User: The target is LolA, the outer membrane lipoprotein carrier protein from Umboniibacter, though the sequence may cover only one domain. The binder is a 74-residue minibinder.
Target: MIKWLASVVGPLLLLLPSAHADEALERVKDTLASTAESYGVFEQSKTIASLSRPLNASGKFLFEQHRGVVWLTEEPFLSQQCWTADSTSSSSASYWVSAIFAGDFAKLSRFFEVTAQWQDEAWKIRLVPLNEAVAAVISAVEVSGSQHLERIVYREVGGHSTEIKLRVLAERPDINWTSCP
Starting binder: MSEAEETLEDFLKYLESYLKAMKNKEYRPSMAGFIAEDLYELYVPMKRYMIKNGLENSKLAERFIKLFEEFKKL

In silico complex, binder last:
């Protein structure tokens, strides 16, 4: 009689949902969404499976909540890109980069499976494309940071990967929206 | 080889890897748009870089132009 009651309690405890994953995503969203603007420097490295040496680039960025990102590459090839918050093309860097900076995971979750972890003062987000056109190019995106976005890694189908490291600075770089191509 | 020439060589190898994959039909025709966007994003900056470094009439510049023309055929 007593042995039967103990068996019933055990399986019920295993059915509890993982609330930590949903809480982690909401906390990352709140952390990033609270930033009105940020700016600083970036370092980018593209690794090509068939080549022994990565492609390196560096420059500066400006993020403005509700507006998007200005991305100024200074080395090796001087270039400026403008990734606006109102982009609707999910196969475009504008779409998910601006949403990542903003913590707009509702926008991203329409086209990506989004999972989050928060441990100590650091967070990690994994984005797996749901859209077939995006999935044919990108296998996964990994994003991490603490108070701010600090790292983006995206892996391409075909063996290429890109790592972007970001560092927020106190002083605004000499970049703006008026010189967007 | 100068630092500018090494940099251009590295990026040309990257772009050539895409051209090879596309010629081997490893990408769908709709994917050609993504590769063309990458080439477009690099074409003008790389051209300016070649001019700045006196390389606009070099073999590397010829190689880059031929590579871009190959992408346009896809």
């Amino acid at each position: 009689m007593i042995k039967w009651l103990a068996s019933v309690v055990g399986p019920l405890l295993l059915l509890l949902p993982s609330a930590h994953a949903d809480e982690a995503l909401e906390r990352v969203k709140d952390t990033l969404a609270s930033t009105a603007e940020s700016y600083g420097v970036f370092e980018q490295s593209k690794t090509i499976a068939s080549l022994s040496r990565p492609l390196n680039a560096s420059g500066k960025f400006l993020f403005e909540q509700h507006r998007g990102v200005v991305w100024l590459t200074e080395e090796p090839f001087l270039s400026q890109q403008c990734w606006t918050a109102d982009s609707t093309s999910s196969s475009s860097a504008s779409y998910w980069v601006s949403a990542i900076f903003a913590g707009d995971f509702a926008k991203l979750s329409r086209f990506f499976e989004v999972t989050a972890q928060w441990q100590d003062e650091a967070w990690k987000i994994r984005l797996v494309p749901l859209n077939e056109a995006v999935a044919a190019v990108i296998s996964a995106v990994e994003v991490s940071g603490s108070q701010h976005l600090e790292r983006i890694v995206y892996r391409e189908v075909g063996g290429h990967s890109t790592e972007i490291k970001l560092r927020v600075l106190a002083e605004r770089p000499d970049i703006n929206w008026t010189s967007c191509p | 080889m100068s630092e500018a020439e090494e940099t251009l060589e590295d990026f040309l190898k990257y772009l050539e890897s895409y051209l090879k994959a596309m010629k081997n039909k490893e990408y769908r025709p709709s994917m050609a748009g993504f590769i063309a966007e990458d080439l477009y994003e690099l074409y003008v900056p790389m051209k300016r870089y070649m001019i700045k470094n006196g390389l606009e009439n070099s073999k590397l510049a010829e190689r880059f132009i031929k590579l871009f023309e190959e992408f346009k055929k896809l």
Where does the binder sit?

Expert: On a largely apolar patch of LolA, which ferries lipoproteins across the periplasm. Binder helix 1 places Thr7, Leu8 and Phe11 on the target's Phe77, while Asp10 forms a salt bridge with its Arg53, and Lys13 and Tyr14 reach its Leu51, Lys46, Ile48 and Leu55. From helix 2, Pro45, Met46 and Tyr49 also meet Phe77, Glu41 lies on Gln81, and Met31 and Phe34 touch Val137 and Ser91. The structures and binding effects discussed here are all computed, not measured, so whether any design really binds is unknown.

User: Round one is Leu8Trp, in helix 1. Is predicted binding preserved, improved or reduced?

Expert: Leu8 rests on the target's Phe77. Predicted binding is greatly reduced, and the running best stays as it was. The model finds no dependable placement for the variant, so there are no new contacts to read. Trp's extra bulk may be too much for this spot.

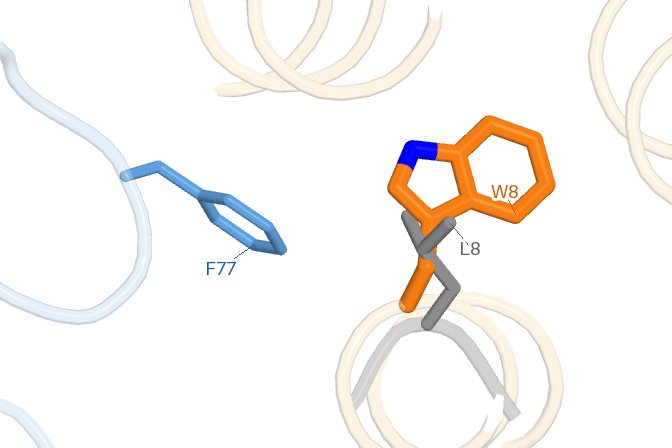
Close-up of Leu8Trp beside the target's Phe77, with the old side chain gray, the new one orange and the target blue. Each close-up shows one of several predicted models, with close polar atoms joined by dashes; the text goes by what most predictions agree on, which may be fewer bonds.

User: Next, Leu42Glu in helix 2. How would you characterise the predicted outcome?

Expert: Leu42 only grazes the target's Phe77. Impaired binding is predicted, so the edit is dropped. Glu42 makes slight contact with Phe77 and Gln81, and the binder's Arg28 gains a salt bridge with the target's Glu132, which does not make up the loss. A charge beside an aromatic ring is a plausible cost.

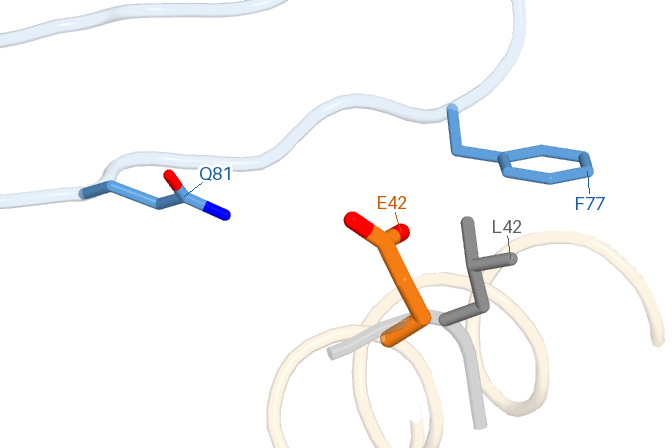
Close-up of Leu42Glu with the target's Phe77 and Gln81.

User: Round three is Tyr49Phe, which removes one hydroxyl. Is predicted binding better, or not?

Expert: Tyr49 lies against the target's Pro76 and Phe77. Not better; it is predicted to be about unchanged, and Tyr49 stays. Phe49 keeps Phe77 but not Pro76. Elsewhere, binder Glu6 gains a salt bridge with Arg53 while Leu8 loses Phe77. The hydroxyl seems to matter little here, perhaps because the ring does most of the work.

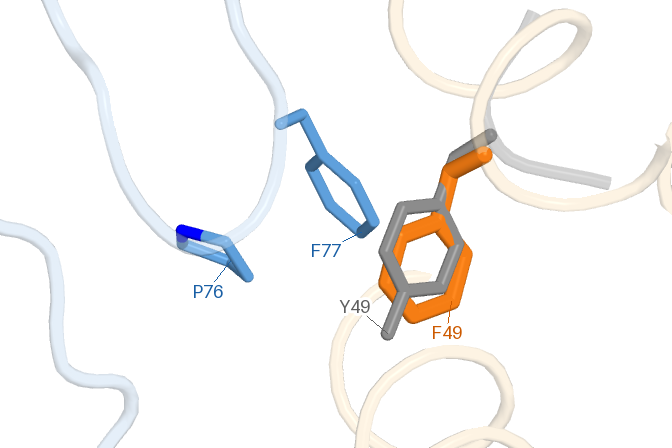
Close-up of Tyr49Phe with the target's Pro76 and Phe77.

User: Now Phe34Trp, in helix 2. Is predicted binding preserved, improved or reduced?

Expert: Phe34 touches the target's Ser91. Preserved, by prediction, so the running best keeps Phe34. Trp34 reaches a different set of target residues: Ala93, Trp96, Ile138 and Tyr154. A larger aromatic appears to be tolerated, but the added contacts bring no predicted gain, and nothing in them explains why.

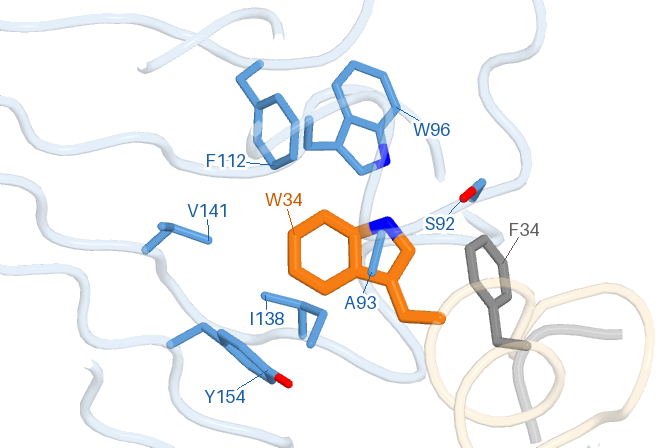
Close-up of Phe34Trp, the old binder laid onto the new pose, with target residues including Ala93, Trp96, Ile138 and Tyr154.

User: Round five combines Tyr14Trp/Tyr18His/Tyr49Ile. How would you characterise that one?

Expert: Tyr14 packs against the target's Lys46, Ile48 and Leu55; Tyr18 brushes Glu156 and His160; Tyr49 covers Pro76 and Phe77. Severely impaired binding is predicted, and none of the three is kept. The model offers no trustworthy pose, so new contacts cannot be described. Three aromatic positions change at once, and the blame cannot be divided among them.

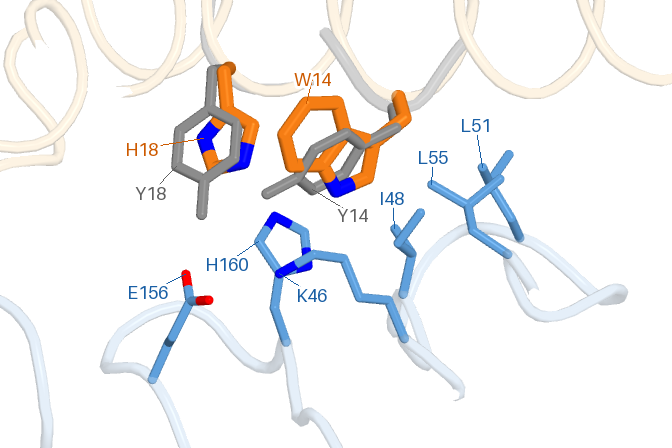
Close-up of Tyr14Trp and Tyr18His laid onto the earlier design's pose, with target residues including Lys46, Leu55, Glu156 and His160.

User: Gly33Pro comes next, in helix 2. Is predicted binding better, or not?

Expert: Gly33 has no lasting contact with the target. Not better; predicted binding is about unchanged, and Gly33 stays for now. Pro33 makes no lasting contact either, which fits the flat result.

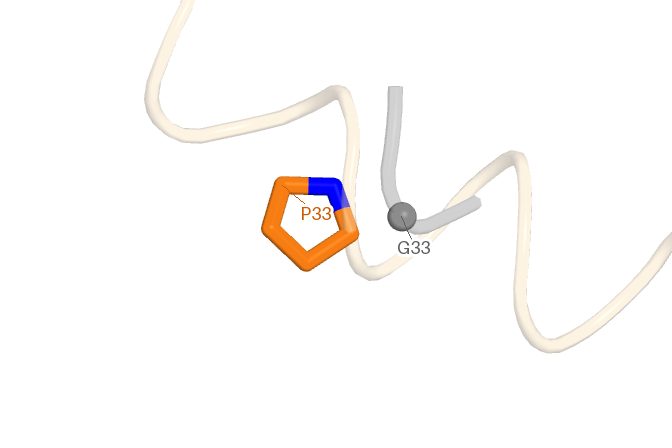
Close-up of Gly33Pro, where no target residue is close enough to be drawn.

User: Round seven returns to position 34 with Phe34His. Preserved, improved or reduced?

Expert: Phe34 still touches the target's Ser91 in the running best. Binding is predicted to be preserved, and Phe34 remains. His34 also meets Ser91, although the binder's pose shifts. A smaller, more polar ring seems acceptable in this context.

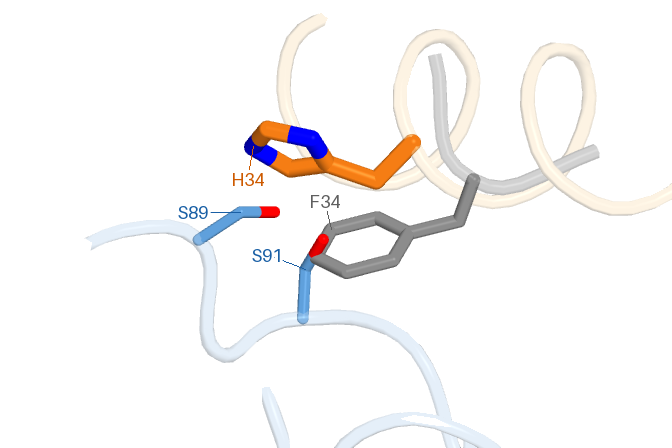
Close-up of Phe34His, the old binder laid onto the new pose, with the target's Ser89 and Ser91.

User: Then Met31Leu, near the start of helix 2. What is the predicted outcome?

Expert: Met31 packs on the target's Val137. Unchanged binding is predicted, so Met31 stays. Leu31 has only light contact with Ser92 and Val137. Both side chains are apolar and similar in size, which may be why the swap costs little.

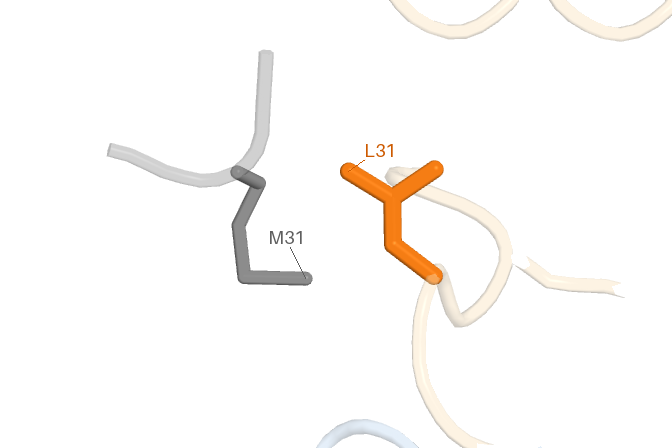
Close-up of Met31Leu, the old binder laid onto the new pose, where no target residue is close enough to be drawn.

User: Round nine is Leu8Gly. Is predicted binding better, or not?

Expert: Leu8 is again the residue on the target's Phe77. Not better: it is predicted to be far worse, and Leu8 stays. The model again gives no reliable pose. Glycine has no side chain to offer Phe77, and it may also loosen the helix.

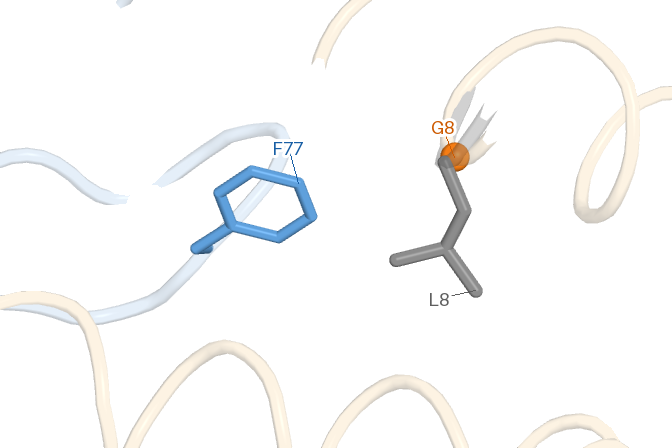
Close-up of Leu8Gly beside the target's Phe77.

User: Now the loop between the helices, with Arg28Pro. Preserved, improved or reduced?

Expert: Arg28 has slight contact with the target's Ala136. Predicted binding is greatly improved, and Pro28 joins the running best. It packs on Ala133 and Ala136. Elsewhere in the binder, Tyr14 gains a hydrogen bond to Lys46, Ser17 one to His160, and Tyr18 packs on Glu156. A compact, uncharged side chain probably suits the two alanines better than Arg.

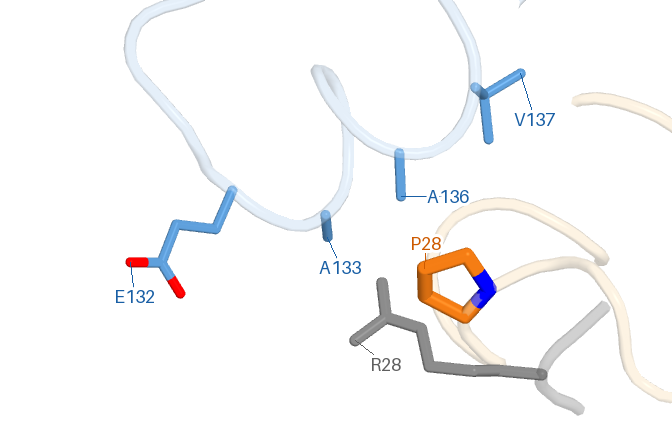
Close-up of Arg28Pro with the target's Glu132, Ala133, Ala136 and Val137.

User: On that background, Tyr18Arg in helix 1. How would you characterise it?

Expert: Tyr18 now hydrogen-bonds to the target's Glu156 and packs on Glu156 and His160. Improved binding is predicted, and Arg18 is carried forward. It forms a salt bridge with Glu156, while the hydrogen bonds from Tyr14 and Ser17 disappear, as does Ile35's contact with Val137. Opposite charges are the likely reason for the gain.

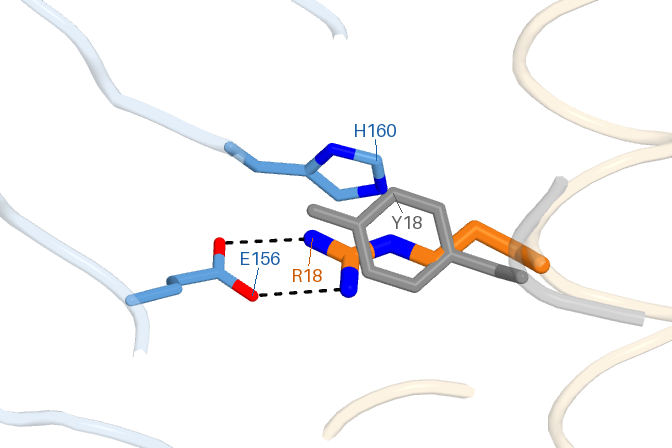
Close-up of Tyr18Arg with the target's Glu156 and His160.

User: Round twelve revisits the loop with Pro28Phe. Is predicted binding better, or not?

Expert: Pro28 packs on the target's Ala133 and Ala136. It's worse, by a wide margin in the prediction, so Pro28 stays. Phe28 keeps no lasting contact and the pose shifts. Phe34 now reaches Trp96, Asp38 pairs with Lys46 and Glu41 packs on Gln81, yet these do not rescue it. Phe is probably too large for the place Pro fills.

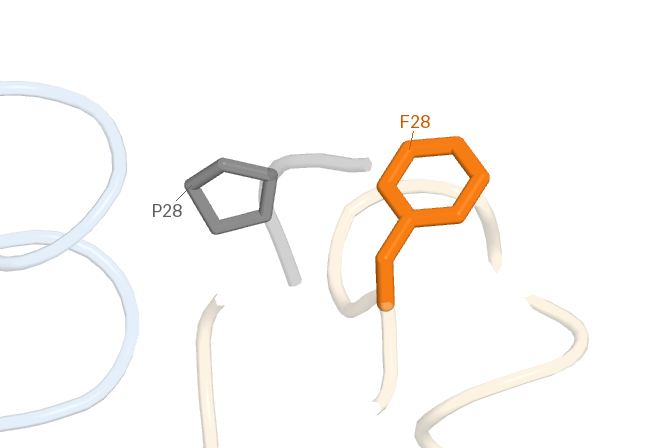
Close-up of Pro28Phe, the old binder laid onto the new pose, where no target residue is close enough to be drawn.

User: Next, Pro45Phe in helix 2. Preserved, improved or reduced?

Expert: Pro45 packs on the target's Phe77 and Ser79. Binding is predicted to be greatly reduced, and Pro45 stays. No pose is convincing enough to supply new contacts. The much larger ring may not fit there.

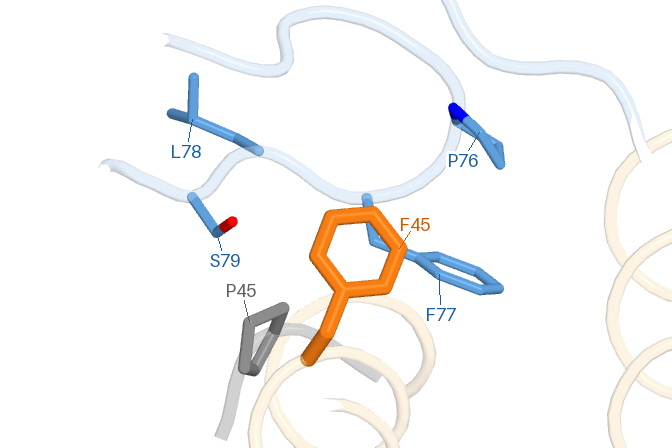
Close-up of Pro45Phe laid onto the earlier design's pose, with the target's Pro76, Phe77, Leu78 and Ser79.

User: Round fourteen is Glu6Gln/Phe11Trp/Gly33Pro. What is the predicted outcome?

Expert: Glu6 grazes the target's Arg53, Phe11 packs on Leu55, Pro76 and Phe77, and Gly33 has no lasting contact. Improved binding is predicted, and all three edits enter the running best. Gln6 packs on Arg53, Trp11 adds Lys46 to Phe11's contacts, and Pro33 meets Ser92. Ser30's backbone also hydrogen-bonds to Ser91, and Phe34 reaches Ala93 and Trp96. Trp11's larger surface may help, but the credit belongs to the set.

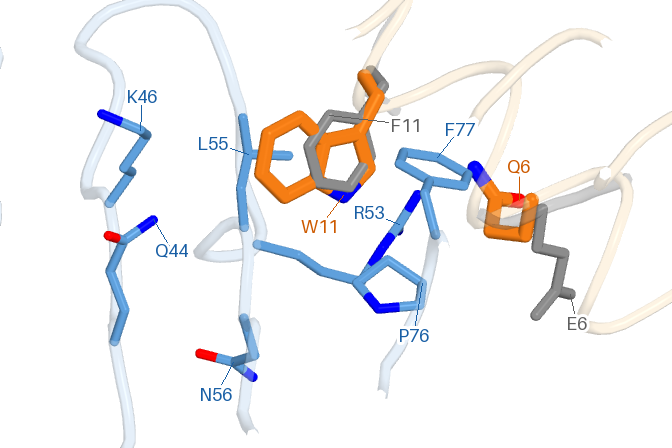
Close-up of Phe11Trp and Glu6Gln with target residues including Lys46, Arg53, Leu55, Pro76 and Phe77.

User: Now Ser17Asn, in helix 1. Is predicted binding better, or not?

Expert: Ser17 lightly touches the target's His160. Not better; about unchanged by prediction, so Ser17 stays. Asn17 hydrogen-bonds to Ser50 instead. One polar contact replaces another, which may be why little changes.

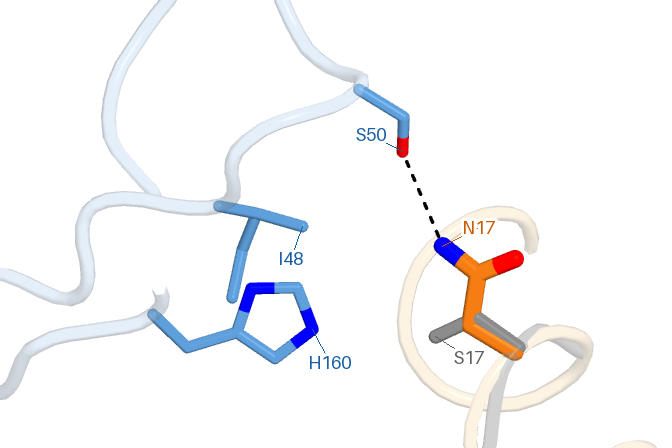
Close-up of Ser17Asn with the target's Ile48, Ser50 and His160.

User: Round sixteen is Arg18Lys/Glu41Lys/Met46Ser. Preserved, improved or reduced?

Expert: Arg18 pairs with the target's Glu156, Glu41 packs on Gln81 and Met46 on Phe77. Reduced, the prediction says, and the running best is unchanged. Lys18 keeps the salt bridge, Lys41 hardly meets Gln81, and Ser46 still touches Phe77. Ile35 gains Val137, but Trp11 loses Pro76, Pro33 loses Ser92 and Ser30's backbone hydrogen bond goes. Ser46 offers less apolar surface, though the edits' effects cannot be separated.

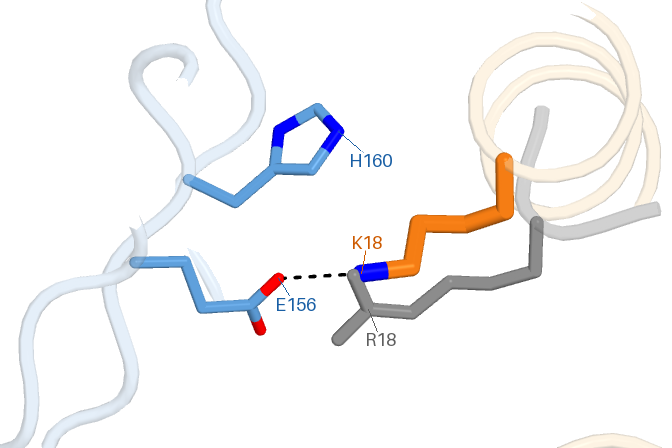
Close-up of Arg18Lys with the target's Glu156 and His160.

User: Then Lys13Glu/Phe34Tyr/Pro45Val. How would you characterise it?

Expert: Lys13 packs on the target's Leu51 and Pro45 on Phe77 and Ser79. Phe34 now packs on Ala93, Trp96, Val137, Ile138, Tyr154 and Glu156, with a backbone-to-backbone hydrogen bond to Ser91. Severely impaired binding is predicted, and nothing is kept. Glu13 barely meets Leu51, Tyr34 retains only Ser91, and Val45 only Phe77. Trp11, Ser30 and Met31 also lose contacts. The shrunken contact at position 34 may contribute, but no single edit can be blamed.

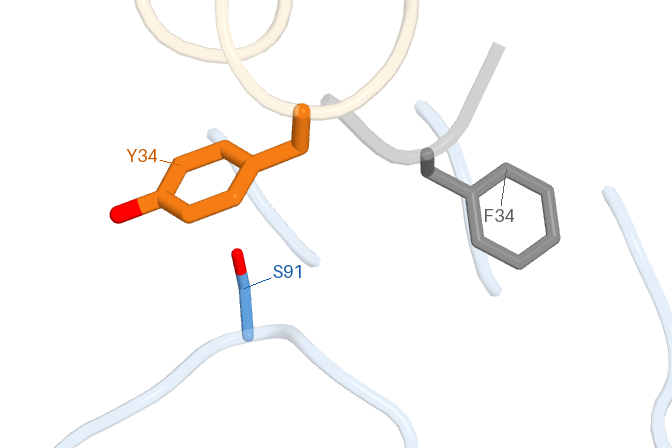
Close-up of Phe34Tyr, the old binder laid onto the new pose, with the target's Ser91.

User: Round eighteen is Trp11Tyr. Is predicted binding better, or not?

Expert: Trp11 packs on the target's Lys46, Leu55, Pro76 and Phe77. Not better; unchanged, as far as the prediction can tell, so Trp11 stays. Tyr11 gives up Lys46, keeps the other three and hydrogen-bonds to the backbone of Asn56. That new bond may offset the smaller ring.

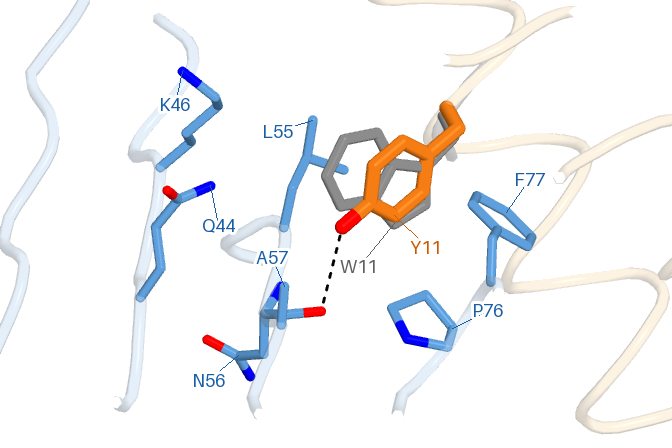
Close-up of Trp11Tyr with target residues including Lys46, Leu55, Asn56, Pro76 and Phe77.

User: Which design finishes as the overall best?

Expert: The one from round fourteen, carrying Glu6Gln, Phe11Trp, Tyr18Arg, Arg28Pro and Gly33Pro. Its binding is predicted to be far better than the start's.
Final design: MSEAEQTLEDWLKYLESRLKAMKNKEYPPSMAPFIAEDLYELYVPMKRYMIKNGLENSKLAERFIKLFEEFKKL

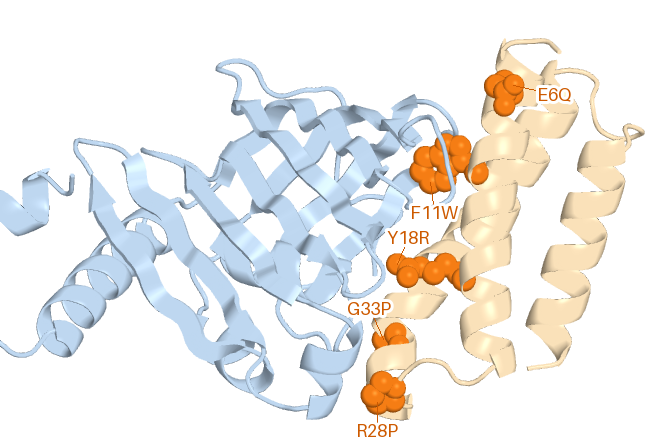
The whole final complex, with the target pale blue, the binder pale orange and the side chains that differ from the start shown as orange spheres.

User: So what does this target want from a binder?

Expert: The predictions favor an apolar cluster around the target's Phe77, built from Thr7, Leu8, an aromatic at 11, Pro45, Met46 and Tyr49. Keep Leu8, since both Trp and Gly do badly there. Keep Pro45 too: Phe fails alone, and Val fails in a combination. Phe suffices at 49, and position 11 accepts Trp or Tyr. Avoid a charge at 42.

In the loop, position 28 wants a small, uncharged residue against Ala133 and Ala136; Pro is favored over both Arg and Phe. At 18, a positive charge suits Glu156. Arg beats Tyr, while Lys keeps the salt bridge but was tried only within a weaker combination. Asp10 and Asp38 supply the matching negative charges for the target's Arg53 and Lys46, though neither was varied.

Position 34 prefers an aromatic reaching toward Trp96 and Ile138. Trp and His held level in the early design, so the case for Phe is tentative. Leu can stand in for Met31, at least in the starting design. Gln6 and Pro33 come with a favorable set, but Pro33 alone did nothing for the starting design, so their individual worth remains open.